# Mutational analysis of an antibody Fv designed against a bacterial acylphosphatase

The target was a bacterial acylphosphatase, a small enzyme that hydrolyses acyl phosphates. The site comprised a helix and its neighbouring strands, and the binder was an antibody Fv.

Target sequence: MTTWRWVVEGRVQGVGFRYFTTHAARSLGLRGWVRNRADGTVEIEVTGDASAVARLRLRVEMGPPGAHVSRIEEEALNRQPLDPLTGQPVGEGFGTIR

Starting Fv: VH: QVQLQQPGAELVKPGASVKLSCKASGYIFDDYVIHWVKQRPGRGLEWIGRIIVEFGATKYNEKFKSKATLTVDKPSSTAYMQLSSLTSEDSAVYYCARLNIETLFSIDYWGQGTTVTVSS VL: QAVVTQESALTTSPGETVTLTCRSSTGAIKTSNRVNWVQEKPDHLFTGLIGGYGNRVPGVPARFSGSLIGNKAALTITGAQTEDEAIYFCALYYVNRTVFGGGTKLTVL

The two are predicted to dock like this:
């Protein structure tokens, strides 16, 4: 099990990035969330099997059609994903949040 | 028994094109990334580009964008790099290498390289 | 354009500990650069040693270890052996490209 926070920079909002990420993460059996940030970035917290997390990372780097990923900031977390609004651990599954 | 098989040598004329092959075996080809690397004596290693096999998604070193084209043929587990408009500067050894995501992004297995010689 | 710099040559003796370093022109090397270490032995025999998070590639002897020290990446060979005589490259990941260092020739006498 590994947990990561990614901040995706580029032309990444308004291009279906959150839907793309949610779909990919669910197909890989991962828990976590994705959201748009006010600064134009897409933020992801994800936990799961190390190889599944690495596969999601490759899909995020590619992005959906219409996206252009210029940079991804990465941070390994010593905690499970936390809901940024409540500060509480997220439930099962992977979802888009505000 | 991961292997990346490359032809040993290609002799080509200036201005021509060559398509270099890299046949993978011993693993599930579609799950990995293939890097291509150029080596000239005294010049070290130059990264040419990579292809995410599952999606055919490429990125290139800007220096090689108009020189190299990366493709894959999934049914044969073979990656290709085409080099166009060859000059003497393209004479080098060219390697394919696997990026293994399951060992956390390790460039673990390399082909033996194809020596391309451009001569008139 | 990032430039990745390594010592051009180092000499050690069997049993000694030797450290090879790798530096980026863009600043401190971070975990996000996924530093890899690769060994070239004679006749263009390349093998991966250390993966992007300091993990040893399966089958690589335990005397090889990778780390981040200060602003640099380091490959440490603890108890060098004569068969470790080779050229060692680091590779740094940037989202749009991978950049290799110039290589360090290690001589074991």
């Amino acid at each position: 099990m590994t947990t990561w926070r990614w901040v995706v920079e580029g032309r990444v909002q308004g291009v279906g990035f959150r839907y793309f990420t949610t779909h990919a993460a669910r197909s890989l059996g991962l828990r976590g969330w994705v959201r748009n940030r006010a600064d134009g970035t897409v933020e992801i917290e994800v936990t799961g099997d190390a190889s599944a997390v690495a596969r999601l990372r490759l899909r995020v780097e590619m992005g959906p059609p219409g996206a252009h990923v210029s940079r991804i900031e990465e941070e390994a977390l010593n905690r499970q994903p936390l809901d940024p609004l409540t500060g509480q651990p997220v439930g099962e599954g992977f979802g888009t949040i505000r | 028994q991961v292997q990346l098989q490359q032809p040993g040598a290609e002799l080509v004329k200036p201005g021509a094109s060559v398509k270099l092959s890299c046949k993978a075996s011993g693993y599930i080809f579609d799950d990995y990334v293939i890097h291509w690397v150029k080596q000239r004596p005294g010049r070290g290693l130059e990264w040419i580009g990579r292809i995410i096999v599952e999606f055919g998604a490429t990125k290139y070193n800007e220096k090689f964008k108009s020189k190299a084209t990366l493709t894959v043929d999934k049914p044969s587990s073979t990656a290709y790099m085409q080099l166009s408009s060859l000059t003497s500067e393209d004479s080098a050894v060219y390697y394919c290498a696997r990026l293994n995501i399951e060992t956390l992004f390790s460039i673990d297995y390399w082909g033996q390289g194809t020596t391309v010689t451009v001569s008139s | 354009q990032a430039v990745v710099t390594q010592e051009s040559a180092l000499t050690t003796s069997p049993g000694e500990t030797v450290t090879l370093t790798c530096r980026s022109s863009t600043g401190a090397i971070k975990t996000s650069n996924r530093v890899n270490w690769v060994q070239e032995k004679p006749d263009h025999l390349f093998t991966g040693l250390i993966g992007g998070y300091g993990n040893r590639v399966p089958g690589v002897p335990a005397r090889f270890s990778g780390s981040l020290i200060g602003n640099k990446a380091a490959l440490t060979i603890t108890g060098a052996q004569t068969e470790d005589e080779a050229i060692y490259f680091c590779a740094l990941y940037y989202v749009n490209r991978t950049v290799f260092g110039g290589g360090t020739k290690l001589t074991v006498l």

Residues are numbered sequentially along each chain, with H: and L: marking the binder's heavy and light chains; target residues carry no prefix. The target helix presented hydrophobic Ala54, Leu58 and Met62 among charged Arg55, Arg57, Arg59 and Glu61, while the strands contributed Trp4, Val69 to Ile72, and Glu74. The heavy chain lay mainly against the helix, and the light chain mainly against the strands.

All structures and changes in binding were computed, and none was measured. Each design was compared with its parent, the best design up to that point.

## H:Ile101→Glu / L:Tyr93→Arg

In the starting Fv, H:Ile101 in CDR-H3 rested against Arg55 and Leu58, and L:Tyr93 in CDR-L3 hydrogen-bonded to Glu61. With both replaced by charged residues, the design scored far below the parent and was discarded. No reliable pose emerged, but placing a carboxylate against Leu58 and removing the tyrosine's hydrogen bond were both plausible costs.

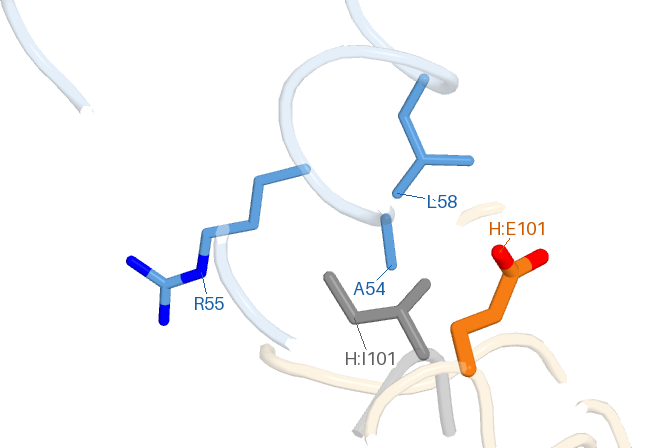
H:Ile101→Glu, with the old side chain in gray, the new one in orange, and target residues Ala54, Arg55 and Leu58 in blue. Here and below, any dashes link polar atoms that lie close in one sampled model; a bond that most other predictions lack is treated as absent in the text.

## H:Phe55→His / L:Val95→Thr

More polar residues replaced H:Phe55 in CDR-H2, which covered Arg59 and Met62, and L:Val95 in CDR-L3, which touched Ser70 and Arg71. Predicted binding was weaker, so the parent stood. The variant could not be placed with confidence, although either position may have preferred a nonpolar surface.

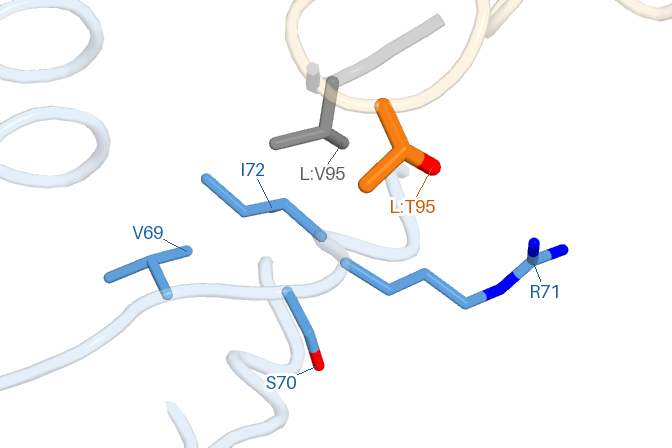
L:Val95→Thr, overlaid on the parent's pose beside Val69, Ser70, Arg71 and Ile72.

## L:Thr31→Asn / L:Val95→Leu

L:Thr31 in CDR-L1, which only grazed Trp4, became asparagine, while L:Val95, beside Ser70 and Arg71, became leucine. The design ranked better and became the parent.

L:Leu95 additionally reached Glu61 and Val69, whereas L:Asn31 merely brushed Glu74. Elsewhere, H:Ile52 met Leu58, the L:Ser32 backbone bonded to Glu74, and L:Arg34 replaced H:Arg50 as the salt-bridge partner of Glu61. H:Asp31 lost its bridge to Arg55, and H:Phe105 left Leu58. Broader packing may have helped, but neither mutation was tested alone.

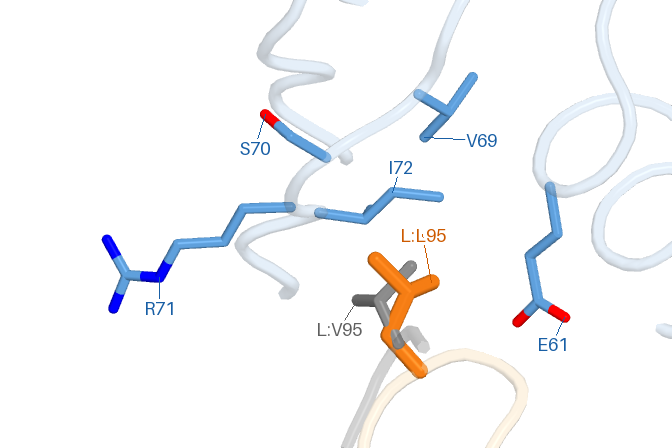
L:Val95→Leu among Glu61, Val69, Ser70, Arg71 and Ile72.

## H:Phe55→Leu / L:Tyr53→Thr

Two aromatic residues were replaced: H:Phe55, over Arg59 and Met62, and L:Tyr53 in CDR-L2, against Trp4. Predicted affinity was far lower, and both mutations were dropped. The pose was uncertain, but the smaller side chains probably could not reproduce the broad contact of a ring.

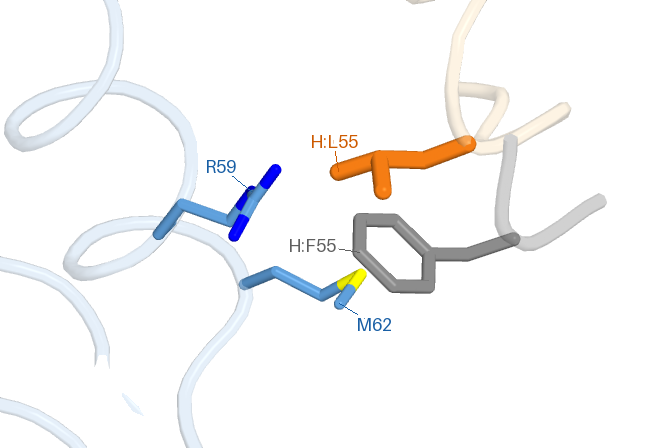
H:Phe55→Leu beside Arg59 and Met62.

## H:Glu102→Tyr

H:Glu102 in CDR-H3 touched Ser51 and formed a salt bridge with Arg55. The tyrosine variant ranked far worse and was not kept. It had no dependable pose; in this background, the ring apparently did not compensate for the lost charge pair.

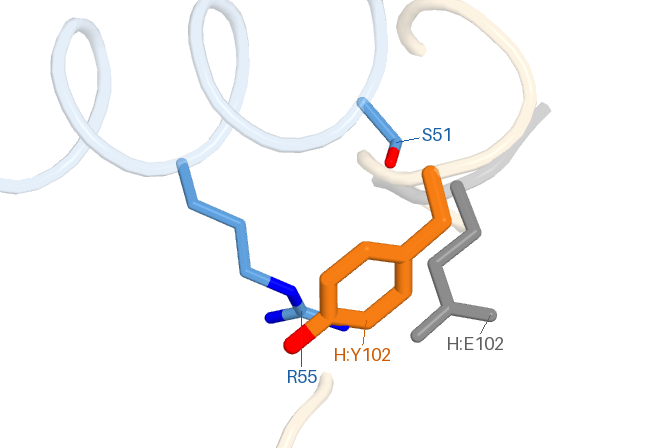
H:Glu102→Tyr, superimposed on the parent's pose near Ser51 and Arg55.

## H:Asp31→His / H:Leu104→Phe / L:Arg34→Ile

H:Asp31 in CDR-H1 made a backbone hydrogen bond to Arg55, and H:Leu104 in CDR-H3 touched Ala50. L:Arg34 in CDR-L1 paired with Glu61, close to the similarly charged Arg57. The triple mutant scored far below the parent, which was retained.

In a shifted pose, H:Phe104 reached Trp4, H:His31 scarcely met Arg55, and L:Ile34 had no stable contact. H:Glu102 lost its bridge to Arg55. New bridges from H:Arg50 to Glu61 and H:Glu54 to Arg55 seemed insufficient to offset these losses.

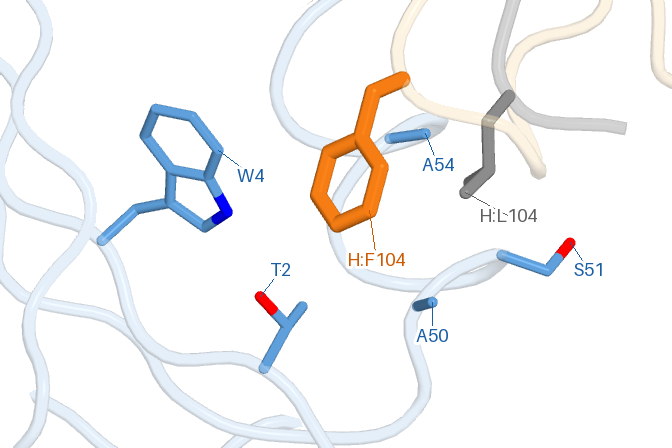
H:Leu104→Phe with Trp4, Ala50, Ser51 and Ala54.

## H:Ile52→Val

H:Ile52 in CDR-H2, which lay against Leu58, was shortened by one carbon. Predicted affinity was higher, and the mutation was carried forward. Valine contacted both Leu58 and Met62, although the L:Ser32 backbone bond to Glu74 disappeared. The smaller side chain may have let the loop settle more closely over the hydrophobic patch.

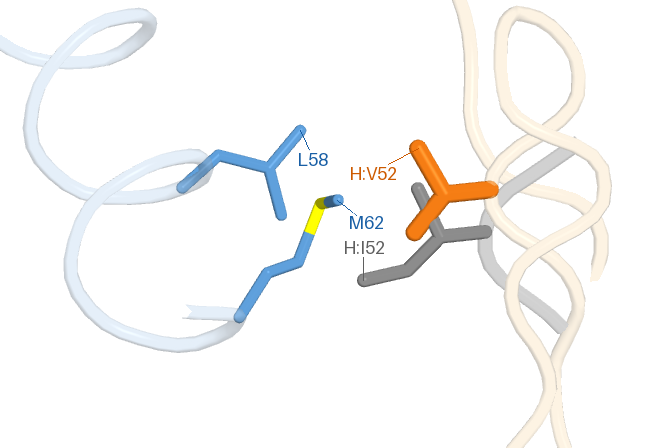
H:Ile52→Val next to Leu58 and Met62.

## H:Glu102→Tyr / L:Asn96→Gly

Tyrosine replaced H:Glu102, the partner of Arg55, while glycine replaced L:Asn96 in CDR-L3, which bonded to the Glu61 backbone. This design was expected to be a much weaker binder and was set aside. No trustworthy pose was available to explain the result, though two polar contacts had been altered at once.

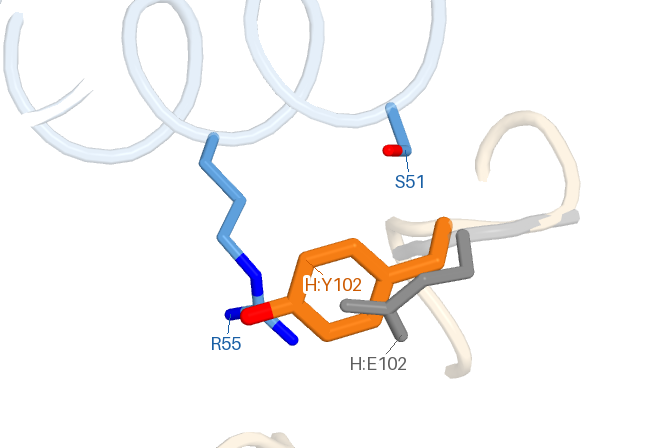
H:Glu102→Tyr, placed on the parent's pose with Ser51 and Arg55.

## H:Glu102→Leu / L:Arg34→Tyr

H:Glu102 and L:Arg34, bridged to Arg55 and Glu61 respectively, both became uncharged. Predicted binding was far weaker, leaving the parent unchanged.

H:Leu102 touched Ser51, and L:Tyr34 hydrogen-bonded to Arg57 and Glu74. H:Asp31 and H:Lys59 took over the two bridges, while H:Val52 left Met62 and H:Leu104 left Ala50. This mixed exchange did not readily explain so large a decline.

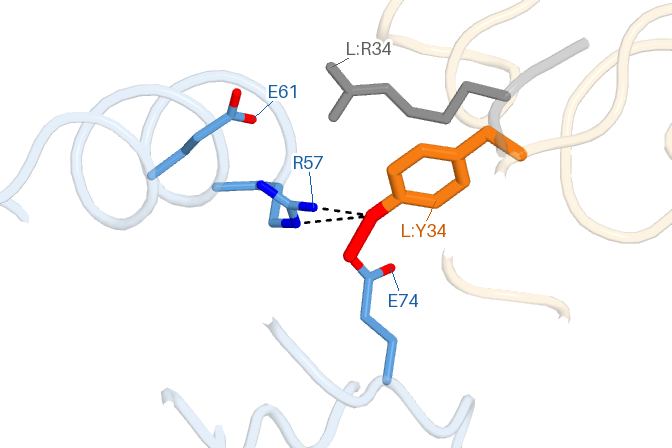
L:Arg34→Tyr amid Arg57, Glu61 and Glu74.

## H:Glu54→Ser / H:Glu102→Met / L:Tyr93→Gly

H:Glu54 in CDR-H2 only brushed Arg59, whereas H:Glu102 paired with Arg55, and L:Tyr93 both covered and hydrogen-bonded to Glu61. Mutating all three gave a design that ranked far worse and was rejected.

The pose moved, leaving H:Met102 against Ala50 and Ala54, H:Ser54 marginally touching Arg55, and L:Gly93 without a lasting contact. Losing the tyrosine's hold on Glu61 may have contributed, as may the separation of H:Ile101 from Arg55.

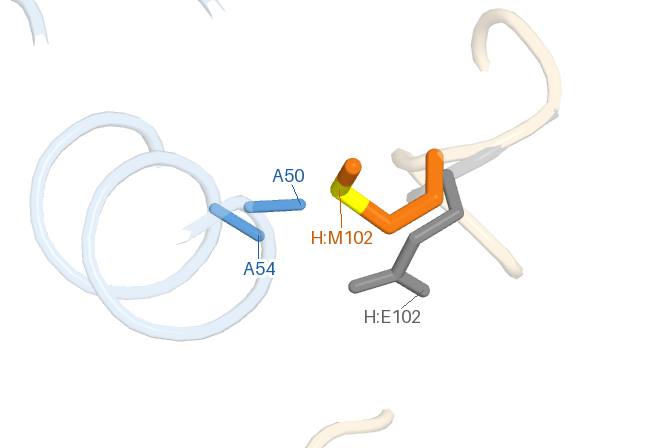
H:Glu102→Met near Ala50 and Ala54, with the parent overlaid on the new pose.

## H:Glu54→Asp / H:Phe55→Trp

H:Glu54, at the edge of Arg59, was shortened, and the H:Phe55 ring on Arg59 and Met62 was enlarged. The design scored far below the parent and went no further. H:Asp54 remained peripheral, and H:Trp55 kept Arg59 but lost Met62. H:Val52 also left Met62, though H:Lys59 reached it. The indole may have fitted this surface less well than the phenyl ring.

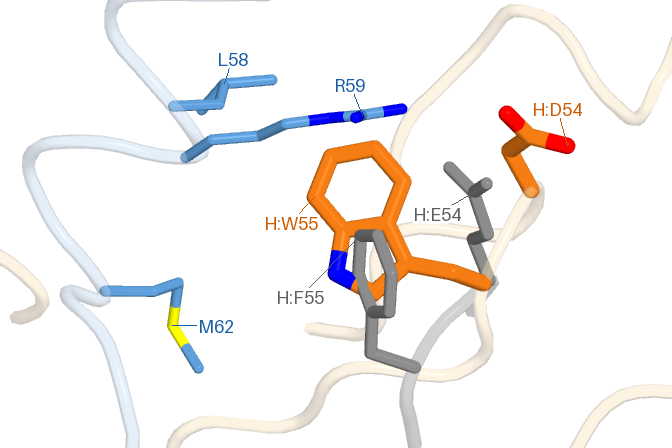
H:Glu54→Asp / H:Phe55→Trp alongside Leu58, Arg59 and Met62.

## H:Ile101→Glu / H:Glu102→Gln

These mutations moved the negative charge from H:Glu102, paired with Arg55, to the position of H:Ile101, which contacted Ala54, Arg55 and Leu58. Predicted affinity was far lower, and the parent remained. The binding geometry was unresolved, but both designs containing H:Glu101 were consistent with a preference for a hydrophobic residue there.

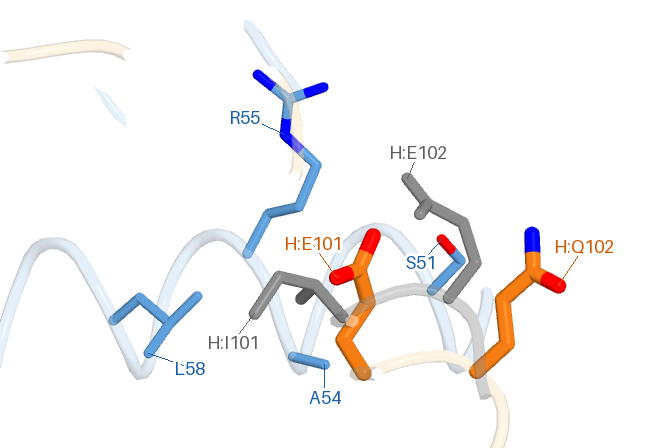
H:Ile101→Glu / H:Glu102→Gln with Ser51, Ala54, Arg55 and Leu58.

## H:Leu104→Gly / L:Ser32→Ala / L:Arg34→His

In the parent, H:Leu104 touched Ala50, L:Ser32 in CDR-L1 touched Glu74, and L:Arg34 paired with Glu61. With smaller residues at all three positions, the design ranked worse and was not adopted.

L:Ala32 stayed against Glu74, L:His34 hydrogen-bonded to it, and H:Arg50 took up Glu61. However, H:Gly104 made no consistent contact and H:Val52 lost Met62, so reduced hydrophobic packing was a possible cause.

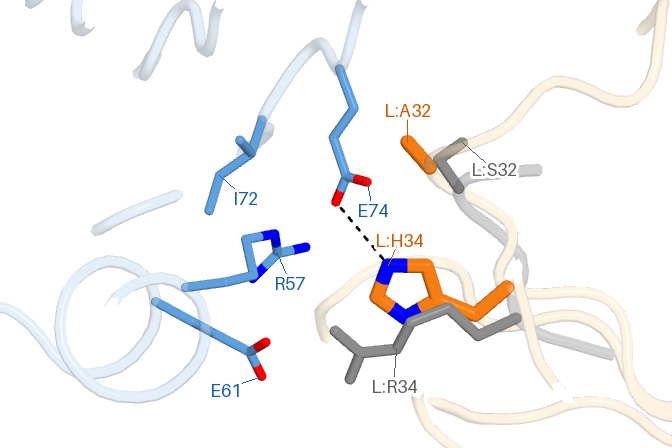
L:Ser32→Ala / L:Arg34→His near Arg57, Glu61, Ile72 and Glu74.

## L:Leu95→Val / L:Asn96→Gly

L:Leu95, which spanned Glu61 and Val69 to Ile72, reverted to valine, and L:Asn96, bonded to the Glu61 backbone, became glycine. Predicted binding was stronger, making this design the new parent.

L:Val95 retained Val69, Ser70 and Arg71, while L:Gly96 had no persistent contact. L:Tyr53 gained packing against Glu74, and H:Leu104 left Ala50. The contacts alone did not explain the gain; glycine may have relaxed the CDR-L3 backbone.

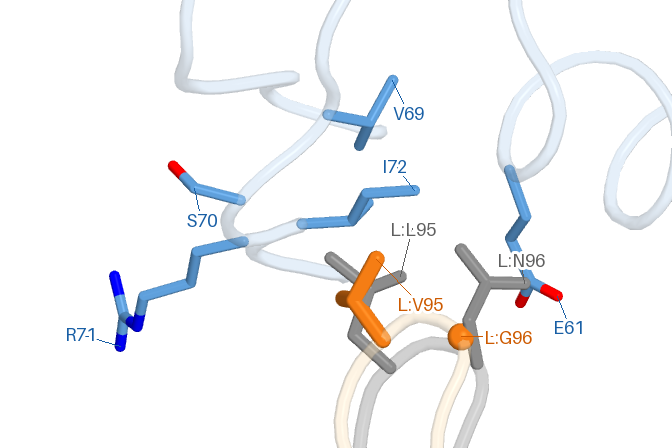
L:Leu95→Val / L:Asn96→Gly beside Glu61 and Val69 to Ile72.

## H:Glu102→Tyr / L:Tyr94→Ile / L:Thr98→Phe

H:Glu102 now hydrogen-bonded to Ser51 and bridged to Arg55, while L:Tyr94 and L:Thr98 in CDR-L3 had no regular contact with the target. The triple mutant scored above the parent and replaced it.

H:Tyr102 lay across Ser51, Ala54 and Arg55 and hydrogen-bonded to Arg55, which gained bridges from H:Asp31 and H:Glu54. L:Arg34 switched from Glu61 to Glu74. L:Ile94 only grazed Ser70, and L:Phe98 made no stable contact.

Tyrosine at this position had twice appeared in designs that ranked far worse, so its effect seemed to depend on context. The altered CDR-L3 may have favored an arrangement in which other carboxylates satisfied Arg55, but no single mutation could be credited.

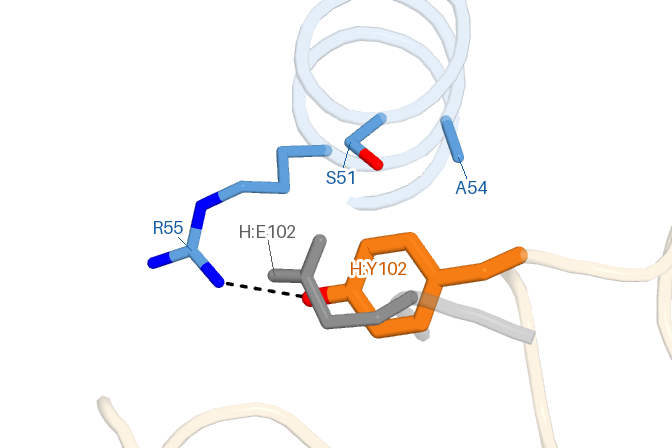
H:Glu102→Tyr with Ser51, Ala54 and Arg55.

## L:Arg34→Ala / L:Tyr93→Phe

L:Arg34, paired with Glu74 near Arg57, became alanine, and L:Tyr93, hydrogen-bonded to Glu61, became phenylalanine. The variant was expected to be a far weaker binder and was abandoned. Its pose was unreliable. Loss of the hydroxyl directed at Glu61 was a plausible cause, though it could not be separated from truncation of the arginine.

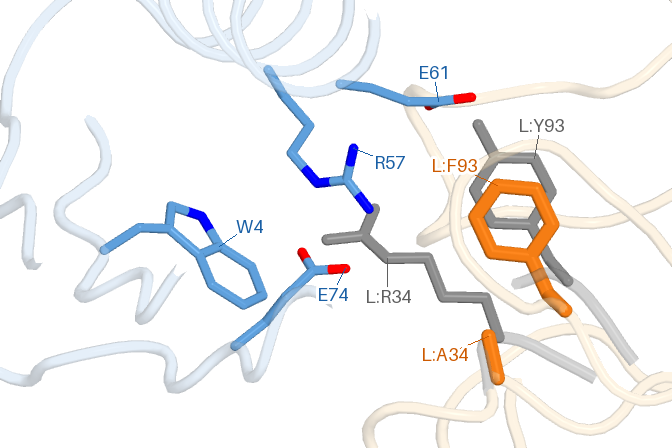
L:Arg34→Ala / L:Tyr93→Phe with Trp4, Arg57, Glu61 and Glu74.

## L:Ile94→Leu

L:Ile94, in marginal contact with Ser70, was exchanged for its isomer. Predicted affinity was essentially unchanged, and the parent was kept. Leucine had no sustained contact, suggesting that the exact branching mattered little at this peripheral position.

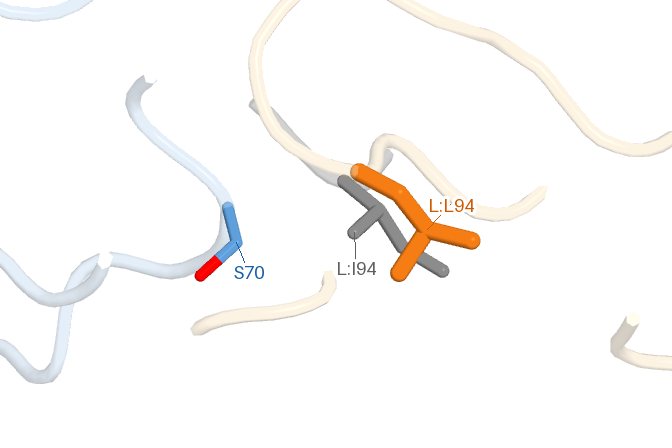
L:Ile94→Leu near Ser70.

## H:Arg50→Met / L:Arg34→Glu

H:Arg50 in CDR-H2, which scarcely reached Met62, became methionine, and the charge of L:Arg34, near Arg57 and bridged to Glu74, was reversed. The design ranked about level with the parent and did not displace it.

H:Met50 settled against Met62, and L:Glu34 paired with Arg71. These gains may have been balanced by losses, as H:Phe55 and H:Ala57 left Met62 and L:Ser32 left Glu74.

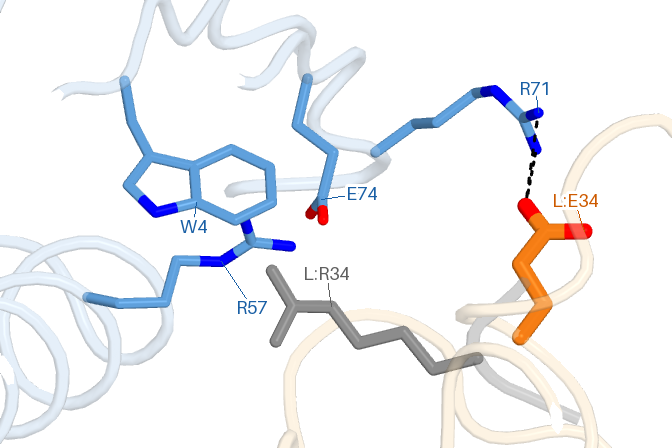
L:Arg34→Glu among Trp4, Arg57, Arg71 and Glu74.

## The best design and the preferences of the site

The best design carried H:Ile52→Val / H:Glu102→Tyr / L:Thr31→Asn / L:Tyr94→Ile / L:Asn96→Gly / L:Thr98→Phe. It ranked far better than the starting Fv, and its interface was predicted with confidence.

Final Fv: VH: QVQLQQPGAELVKPGASVKLSCKASGYIFDDYVIHWVKQRPGRGLEWIGRIVVEFGATKYNEKFKSKATLTVDKPSSTAYMQLSSLTSEDSAVYYCARLNIYTLFSIDYWGQGTTVTVSS VL: QAVVTQESALTTSPGETVTLTCRSSTGAIKNSNRVNWVQEKPDHLFTGLIGGYGNRVPGVPARFSGSLIGNKAALTITGAQTEDEAIYFCALYIVGRFVFGGGTKLTVL

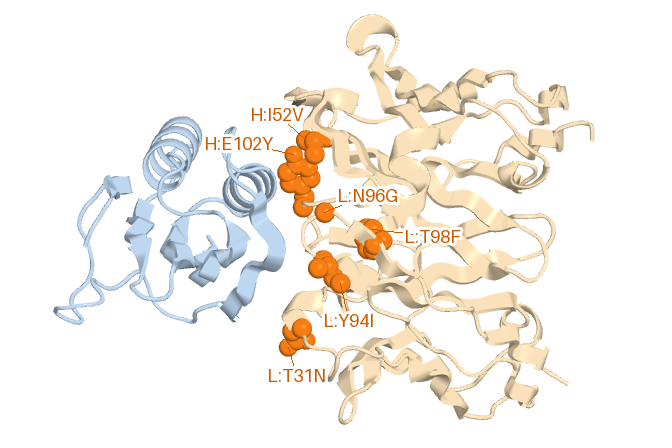
The final complex, with the target in pale blue, the binder in pale orange, and side chains that differ from the start as orange spheres.

The predictions favored compact hydrophobic residues around Leu58, supplied by H:Val33, H:Val52 and H:Ile101, with H:Phe55 over Arg59 and Met62 and H:Phe105 against Arg57. H:Ile52→Val was the only gain traced to a single mutation. Arg55 was best served by acidic partners, either H:Glu102 or, alongside H:Tyr102, the pair H:Asp31 and H:Glu54.

On the light chain, the favored arrangement placed L:Tyr93 at Glu61, L:Tyr53 against Trp4 and Glu74, and aliphatic L:Val95 along the strand, followed by glycine. The position of L:Arg34 faced both acidic and basic residues and accepted either charge, at least when glutamate accompanied H:Met50.

The predictions disfavored designs that put glutamate in place of H:Ile101, replaced H:Phe55, L:Tyr53 or L:Tyr93, or neutralized L:Arg34, although each warning rests on combined mutations. They also disfavored removing the charge of H:Glu102, except where tyrosine came with a remodelled CDR-L3 and other carboxylates held Arg55.